Biochemist: Let's start with the design as it stands. The target is an Abi-like protein from Actinomycetes, and the stretch we have may be just one domain of it.
Target sequence: MPEKSLRARGSLRYEKPPLTVDALLTLLSERGLHFPDPDKAGRYLRHIGYYRLSPYTIPFQQRDRWPAHIFREGTTFEDVLDLYVFDRALRLLVTDALERVEVAVRAALTDHMSTAQSA
Starting binder, a 72-residue minibinder: DDIEEAYDEAVRAVRRLARDARGPARREALRDFASALRELIRAFEEAEAEGADIREVLELLKRLLEVVERYL

The predicted pose of the binder on its target:
Amino acid sequence: MPEKSLRARGSLRYEKPPLTVDALLTLLSERGLHFPDPDKAGRYLRHIGYYRLSPYTIPFQQRDRWPAHIFREGTTFEDVLDLYVFDRALRLLVTDALERVEVAVRAALTDHMSTAQSA
Amino acid sequence: DDIEEAYDEAVRAVRRLARDARGPARREALRDFASALRELIRAFEEAEAEGADIREVLELLKRLLEVVERYL
Repeated sequence: MPEKSLRARGSLRYEKPPLTVDALLTLLSERGLHFPDPDKAGRYLRHIGYYRLSPYTIPFQQRDRWPAHIFREGTTFEDVLDLYVFDRALRLLVTDALERVEVAVRAALTDHMSTAQSA
Repeated sequence: DDIEEAYDEAVRAVRRLARDARGPARREALRDFASALRELIRAFEEAEAEGADIREVLELLKRLLEVVERYL
């Protein structure tokens, strides 16, 4: 029943500190990600954080090598960054639209209730 | 304003992704986004028909889809 002992220590091991930017660059390079401009990549990794960036690495990984997270040949950090930037910009557009849809739905519900009562 | 800046940034990102569009991963990503964007536009068109005030953002989304599809 060794799993029970490991589970008891799981919260400490489960909450490892985040990798430093230098460690991240090394890890991603070992997985096949190219860094034409490592200083720029480091600045973006510091500002964005790998937690936010990591989902955008997945489309560029070799699926037959999963879960090793090996990148497809020729993949650069800029590929991952461009995908992140596109998605973030798209999310801003979508959020604006969703807020306006909510306003319209609330107004329609209010008008319906008022008309039904006023009669 | 904020949505116009977001649109411009999205377009620049698509163009950078498409610069070497011969890579299968880049093409796959753009295709997946085009598919998701098309479904989203359809849903928002229904909301606009029911009175939602989203004409401006919906137009920007349609123009963004056109940009993405140019590279597919």
How does it sit?

Structural biologist: Everything here, from the structures to any effect on binding, is computed, and nothing has been measured. In the model, the binder is three helices lying against a largely helical face of the target. Helix 1 runs along the target's L93, A89, V85, F86 and D82, with the binder's R16 forming a salt bridge to D82. Helix 2 begins near the target's F60 and R72, where E28 pairs with R72 and R26 with D79. It then follows L83, F86, L90 and V94 to V101, where F44 meets V94, A97, L98 and V101. The loop after it and helix 3 cover A97, R100 and L93. So the site is a greasy strip with charged residues around it.

Biochemist: The first step changes two helix positions in that starting design. Predict the consequence of L37->A plus L60->I for target engagement.

Structural biologist: Probably weaker engagement, by a plain margin, so the starting design stays the running best. L37, in helix 2, rests on the target's L90, while L60, in helix 3, only grazes L93. The model finds no trustworthy placement for the double mutant, so its new contacts can't be read. Trimming L37 may cost greasy contact at L90, but the two mutations came together and neither can be blamed alone.

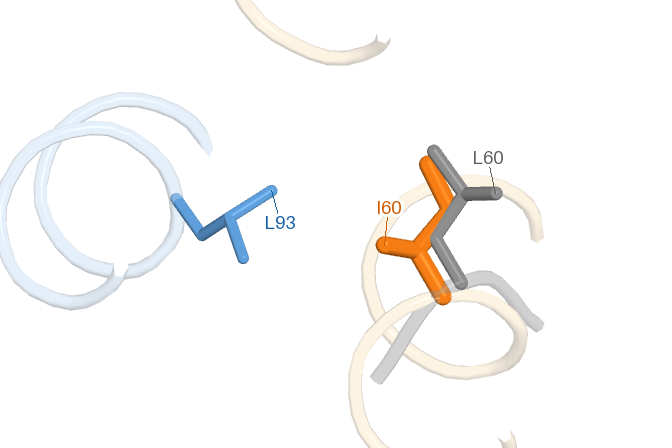
L60->I in close-up, with the old side chain in gray, the new one in orange and the target's L93 in blue. Dashes in these pictures mark polar contacts in a single prediction; some don't hold up in repeat predictions, and the text doesn't count them.

Biochemist: Next, also on the starting design, come A6->V in helix 1 and P24->Y at the start of helix 2. Is their combined effect on affinity positive, negative, or null?

Structural biologist: Negative, the prediction says, and plainly so. A6 is a small residue tucked against the target's A89, L92 and L93, and P24 sits at the fringe near R72. The modelled pose of the variant is too uncertain to show what replaces those contacts. Valine may be too bulky for A6's place, though the tyrosine could equally be at fault. The running best is unchanged.

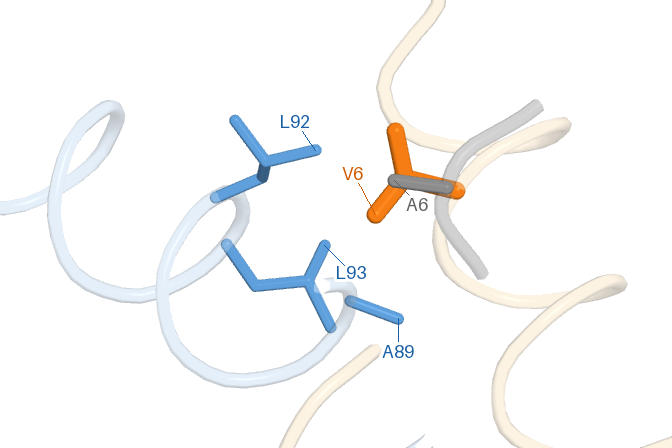
A6->V in close-up, with the target's A89, L92 and L93.

Biochemist: Now a single mutation near the start of helix 1, I3->D. Does it disrupt the binder's association with the target?

Structural biologist: No, association is predicted to be promoted, and this becomes the running best. I3 touches the target's L93 and D96, and D3 touches the same two. That is surprising, because an aspartate near D96 puts two negative charges close together. The model also gains a hydrogen bond from the backbone of the binder's D53 to the target's R100, which might help, but the contacts don't really explain the improvement.

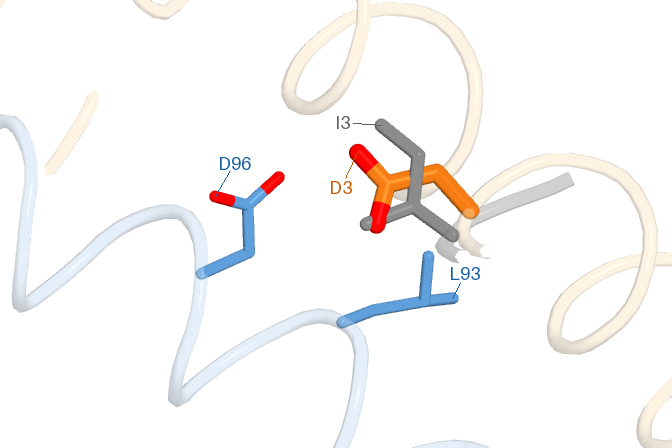
I3->D in close-up, with the target's L93 and D96.

Biochemist: With D3 carried forward, the next step is L17->F, toward the end of helix 1. Does it weaken the interaction between the binder and the target?

Structural biologist: Yes, the interaction is predicted to weaken, and by a large margin. L17 sits against the target's D79, D82 and L83. With phenylalanine there, the model no longer settles on a dependable pose. A likely reason is size: the ring needs more room than leucine does. The design with D3 remains the running best.

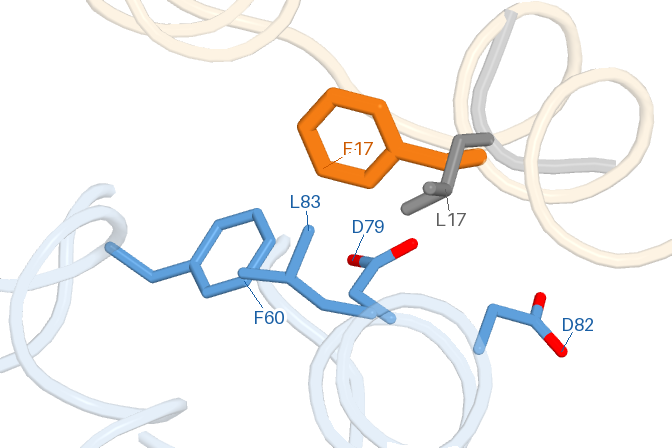
L17->F in close-up, the variant laid onto the earlier design's pose, with the target's F60, D79, D82 and L83.

Biochemist: Then A47->N, near the far end of helix 2. What's the likely effect?

Structural biologist: Likely a loss in binding, and a large one by the model's reckoning. A47 is a small, greasy contact for the target's V101. Asparagine is larger and polar, a poor match for a valine, which may be why the predicted complex loses its definition. The running best stays put.

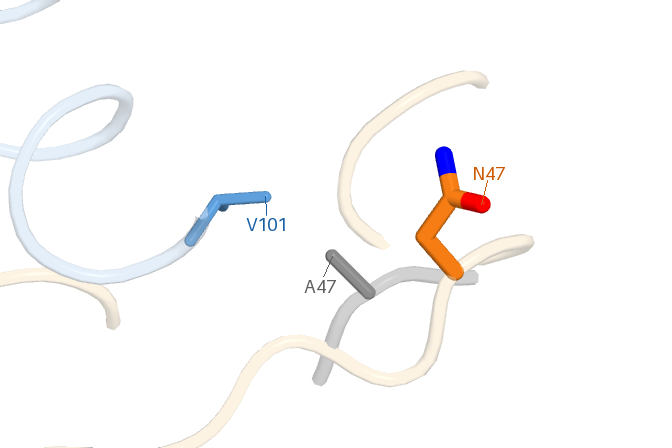
A47->N in close-up, the variant laid onto the earlier design's pose, with the target's V101.

Biochemist: Staying in helix 2 but nearer its start, there is A29->V. Is it deleterious to binding of the target?

Structural biologist: No; it is predicted to be advantageous, by a large margin, and it becomes the running best. A29 rests on the target's L83, whereas V29 rests on F60. The side chain of the binder's R26 also picks up a hydrogen bond to the backbone of G74. In exchange, L17 lets go of L83, F33 of D87 and V68 of F86. Valine's extra greasy surface probably suits F60, enough to outweigh those losses.

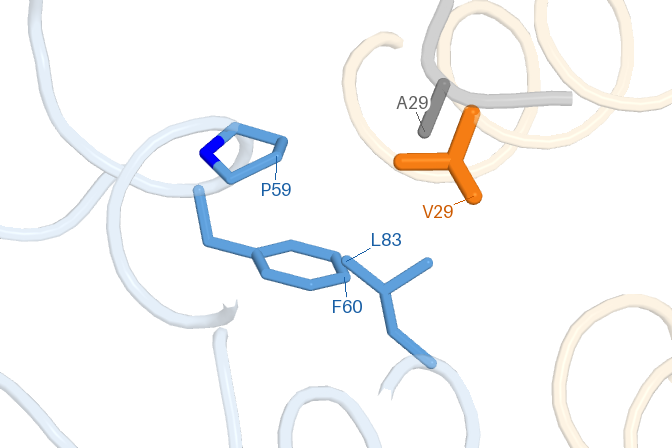
A29->V in close-up, with the target's P59, F60 and L83.

Biochemist: So D3 and V29 are both in place. Close by is A25->L. Predict its consequence for target engagement.

Structural biologist: Probably weaker engagement, by a plain margin. A25 lies against the target's F60 and R72, and L25 keeps both. L17 and V29 even gain contact with L83. Nothing in those contacts accounts for the drop, though leucine's added bulk may strain the fit in a way they don't show. The running best keeps A25.

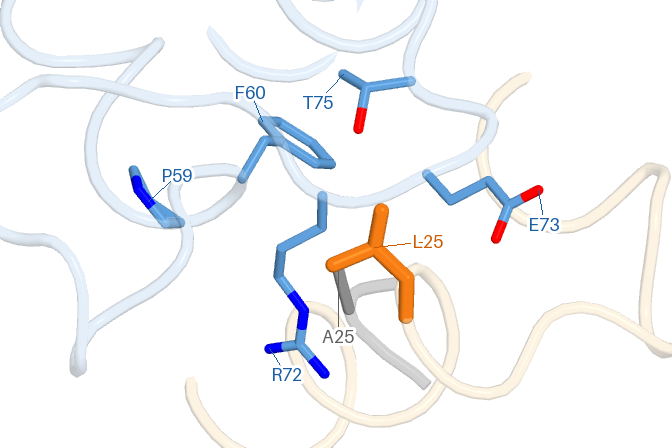
A25->L in close-up, with the target's P59, F60, R72, E73 and T75.

Biochemist: The next step pairs E9->D in helix 1 with F44->V in helix 2. Is the effect on affinity positive, negative, or null?

Structural biologist: Negative, and strongly so in the prediction. E9 touches the target's V85 and forms a salt bridge with R88. F44 covers V94, A97, L98 and V101. Both replacements are shorter, so either could leave its partners short of contact, but the variant's pose is too unsure to tell which matters. The running best holds.

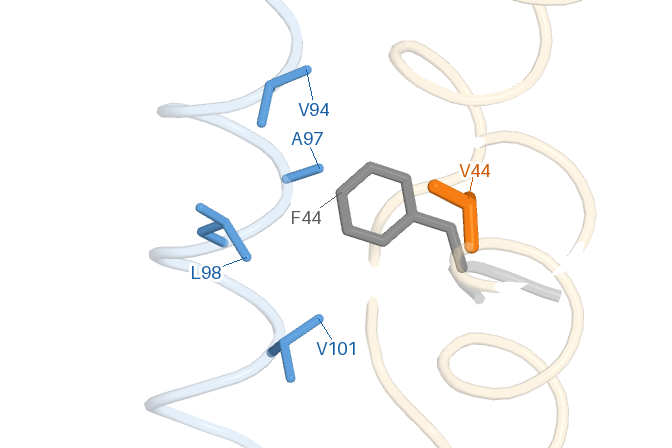
F44->V in close-up, the variant laid onto the earlier design's pose, with the target's V94, A97, L98 and V101.

Biochemist: Then take position 44 by itself, with F44->A. Does it disrupt the binder's association with the target?

Structural biologist: Yes, the model expects association to be badly disrupted. A44 has no lasting contact with the target, so V94, A97, L98 and V101 all lose the ring. The effects spread: A25 leaves F60, V57 swaps L93 and A97 for D96, and D20 ends up near D79, negative beside negative. The binder's R22 does gain contact with G74. Alanine is probably just too small to fill the space. The running best keeps F44.

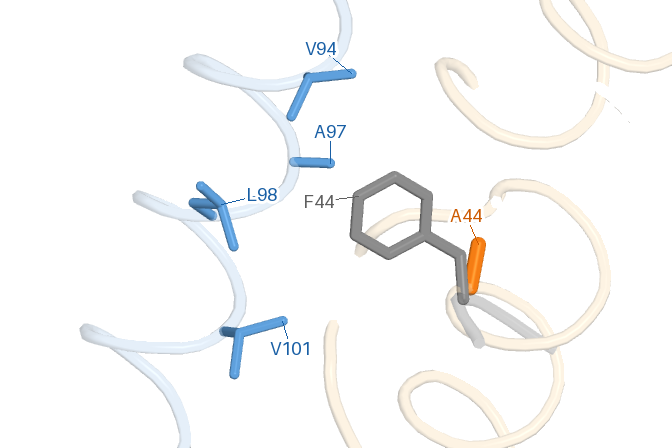
F44->A in close-up, with the target's V94, A97, L98 and V101.

Biochemist: And at the same position, F44->R? Does it weaken the interaction between the binder and the target?

Structural biologist: Yes, it is predicted to weaken the interaction greatly. The binder takes up a different pose, in which R44 only brushes the target's L98. Arginine is long enough to reach, but its charge is a poor match for the greasy surface that F44 covers. The running best is unchanged.

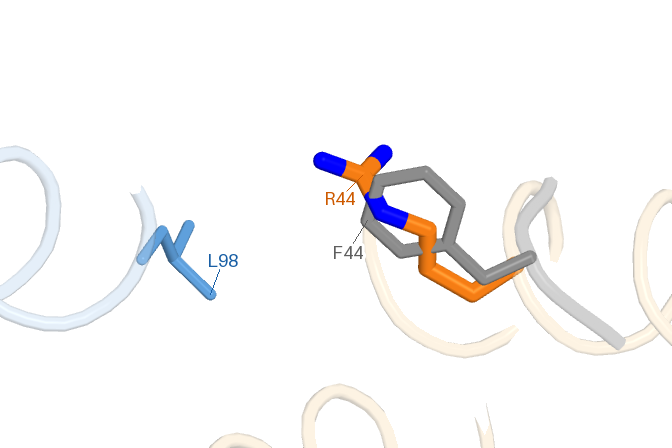
F44->R in close-up, the old binder laid onto the new pose, with the target's L98.

Biochemist: One turn earlier in helix 2 is L40->Y. What's its likely effect?

Structural biologist: Likely no real change, as predicted. L40 sits on the target's L90 and V94, and Y40 sits on the same pair. Away from the mutation, A25 loses F60, and D53 loses a salt bridge with R100. Tyrosine's ring can probably offer those greasy residues much what leucine does. With nothing gained, the running best keeps L40.

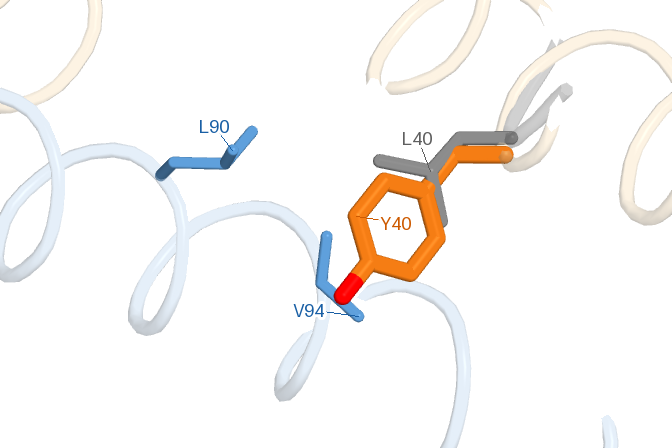
L40->Y in close-up, with the target's L90 and V94.

Biochemist: Back toward the start of helix 2, to E28->S. Is it deleterious to binding of the target?

Structural biologist: Yes, deleterious by prediction, to a plain degree. E28 forms salt bridges with the target's R63 and R72. Serine is short and uncharged, so both are lost and only a marginal touch on R72 remains. V29 gains P59, while A25 loses F60. The missing negative charge is the likeliest reason. The running best keeps E28.

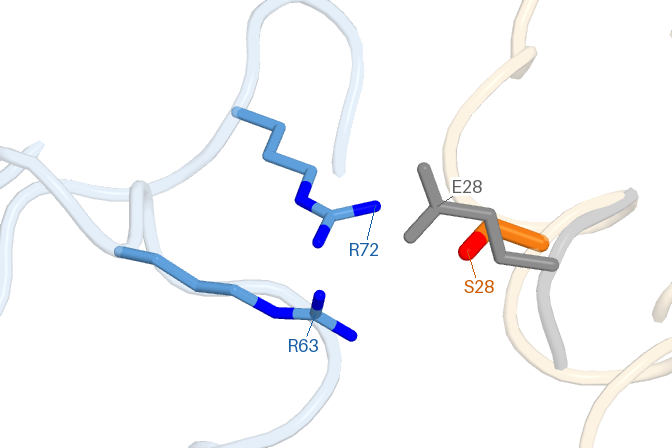
E28->S in close-up, with the target's R63 and R72.

Biochemist: Now two mutations in helix 1, D3->Y and E9->I. Predict their joint consequence for target engagement.

Structural biologist: Probably much weaker engagement. D3 touches the target's L93 and D96; Y3 keeps D96, now with a hydrogen bond, but loses L93. E9 gives up V85 and its salt bridge with R88, and I9 rests on A89 instead. Elsewhere, R26 loses its bond to G74, and V57 and L61 both leave L93, though L60 reaches it. The lost charge pair with R88 may matter, but the step can't separate the two mutations. The running best stands.

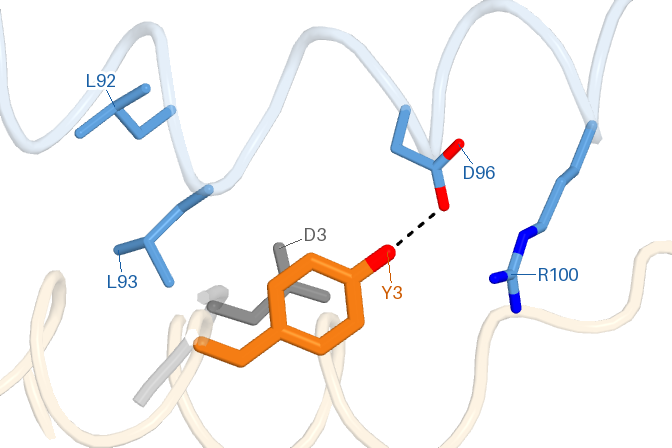
D3->Y in close-up, with the target's L92, L93, D96 and R100.

Biochemist: Still in helix 1, R16->E reverses a charge. Is the effect on affinity positive, negative, or null?

Structural biologist: Negative, by a plain margin in the prediction. R16 forms a salt bridge with the target's D82. Glutamate would set a negative charge against that aspartate, and repulsion is the likely reason the modelled binder moves to another pose, where E16 has no stable partner on the target. R16 stays in the running best.

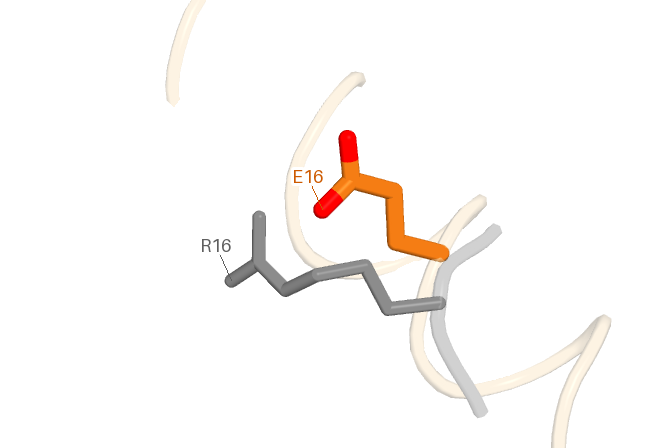
R16->E in close-up, the old binder laid onto the new pose, with no target residue close enough to be drawn.

Biochemist: What about A10->D, also in helix 1? Does it disrupt the binder's association with the target?

Structural biologist: Yes, association is predicted to be severely disrupted. A10 lies against the target's F86. The variant adopts a different pose, in which D10 forms a salt bridge with R100. That new charge pair doesn't rescue the design. A charged side chain is probably unwelcome beside the F86 ring. The running best keeps A10.

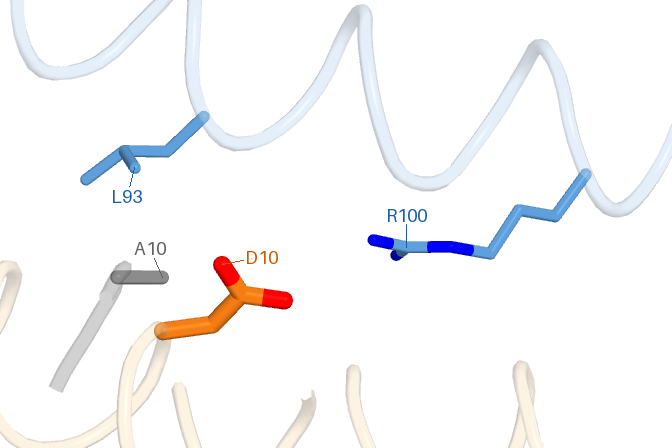
A10->D in close-up, the old binder laid onto the new pose, with the target's L93 and R100.

Biochemist: One turn along is A13->L. Does it weaken the interaction between the binder and the target?

Structural biologist: Yes, the model has the interaction weakening by a large margin. A13 is in contact with the target's D82, V85 and F86. Leucine is greasy too, so polarity isn't the issue; more likely there's no room for its size. The variant's placement is too doubtful to show where L13 goes. The running best still has D3 and V29 as its only changes.

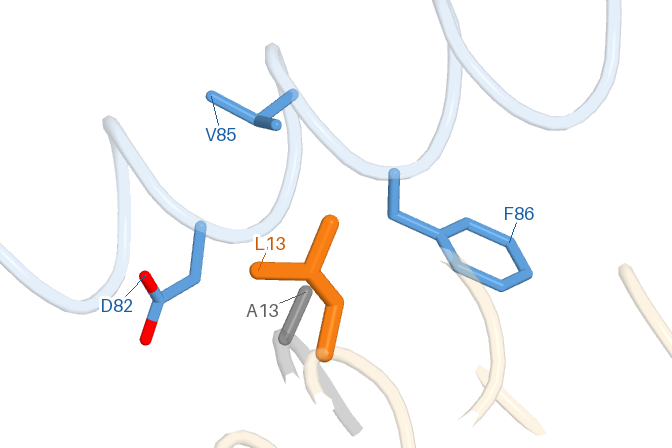
A13->L in close-up, with the target's D82, V85 and F86.

Biochemist: The next step joins A36->R in helix 2 with V57->I in helix 3. What's the likely effect?

Structural biologist: Likely a gain in binding, a plain one by prediction, and the pair enters the running best. A36 has no lasting contact with the target, while R36 forms a salt bridge with D87. V57 touches L93 and A97; I57 keeps both and adds D96 and R100. D53 loses its salt bridge with R100. The new charge pair and the larger greasy side chain are both plausible contributors, but their shares can't be separated.

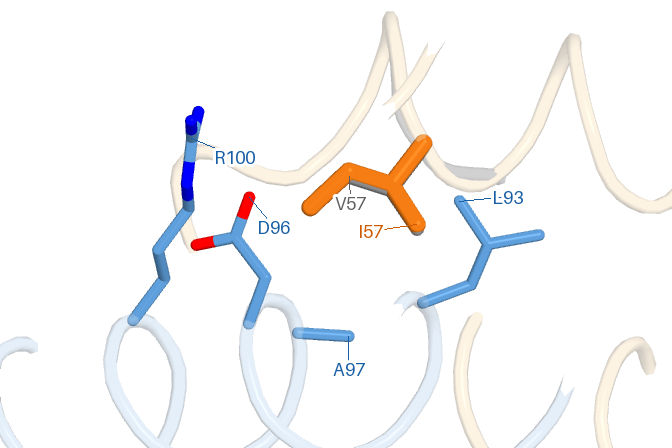
V57->I in close-up, with the target's L93, D96, A97 and R100.

Biochemist: With D3, V29, R36 and I57 now carried, consider F33->Q and E50->A, both in helix 2. Is the pair deleterious to binding of the target?

Structural biologist: Yes, deleterious, and heavily so in the prediction. F33 sits on the target's L83 and F86, and Q33 keeps only F86. E50 has no steady contact with the target, and neither does A50. Farther off, D3 loses L93 and D96, and A6 loses A89. Swapping a greasy ring for a polar side chain is the more obvious suspect, though the pair doesn't prove it. The running best is unchanged.

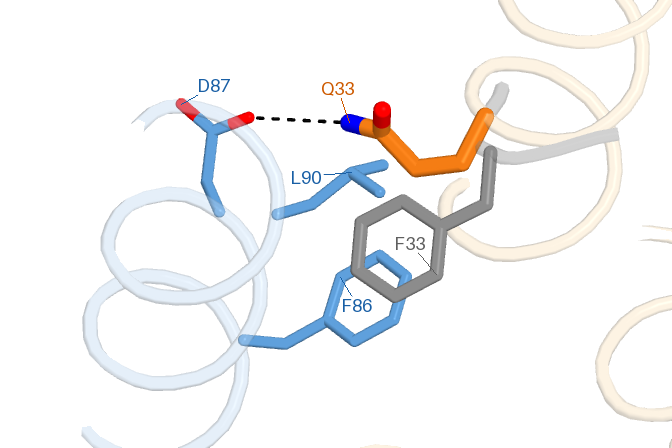
F33->Q in close-up, the old binder laid onto the new pose, with the target's F86, D87 and L90.

Biochemist: And F33->Q again, this time with D3->P? Predict the consequence for target engagement.

Structural biologist: Probably weaker engagement, by a plain margin. Here Q33 keeps both L83 and F86, but P3 hardly reaches L93 and loses D96. A6 leaves A89 and A13 leaves D82, while V29 gains L83, and both R36 and L37 gain L90. The loss of contact around helix 1 may outweigh those gains, but again the mutations are not separated. The running best stays as it was.

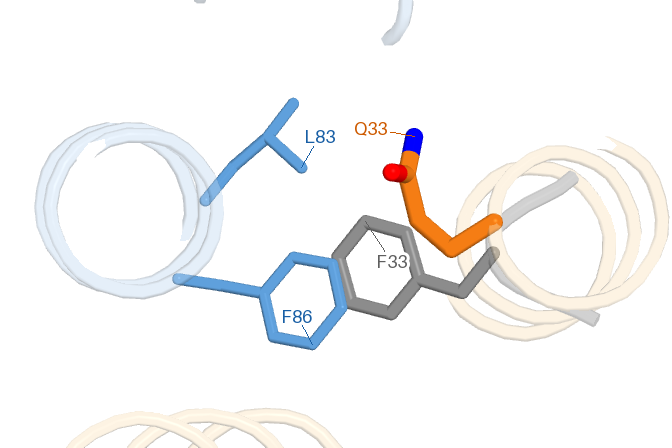
F33->Q in close-up, with the target's L83 and F86.

Biochemist: That was the last step. Where does it leave us?

Structural biologist: The overall best is the starting design with I3->D, A29->V, A36->R and V57->I, predicted to be far better than where it began.
Final design: DDDEEAYDEAVRAVRRLARDARGPARREVLRDFASRLRELIRAFEEAEAEGADIREILELLKRLLEVVERYL

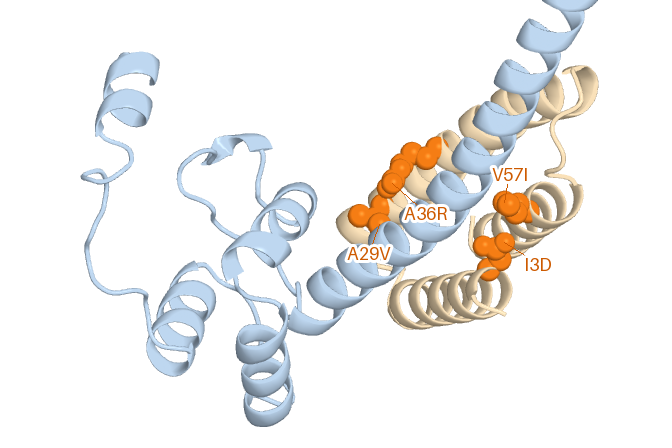
The whole final complex, with the target in pale blue, the binder in pale orange and the side chains that differ from the start as orange spheres.

Biochemist: So what does this target want from a binder?

Structural biologist: Above all, the predictions favor a large greasy ring at position 44, over the target's V94, A97, L98 and V101. Alanine and arginine each fail there alone, and valine fails alongside another mutation. F33, over L83 and F86, looks similar, but glutamine was only tried in pairs.

Where helix 1 runs close to the target, they favor small, uncharged residues. A10 does badly as aspartate and A13 as leucine. A6 may follow the same rule, though valine there came with a second mutation. In helix 2, A47 against V101 does badly as asparagine, and A25 is better left small. Size has to be judged place by place: L17 is preferred to phenylalanine, valine beats alanine at 29 near F60, and position 40 accepts leucine or tyrosine over L90 and V94.

Around the edge, charges should oppose the target's. The predictions favor positive R16 facing D82 and negative E28 facing R63 and R72. E9 with R88 and R36 with D87 fit that pattern, but neither was tested alone. I57 also arrived with R36, so its own worth is open.

Biochemist: And D3, beside the target's D96?

Structural biologist: That's the exception. Aspartate is predicted to beat isoleucine there despite the like charge, and the contacts don't say why. I'd keep it as an observation, not a rule. What to avoid is clearer: polar or charged groups against the greasy strip, extra bulk where the helices sit close, and a negative charge facing D82.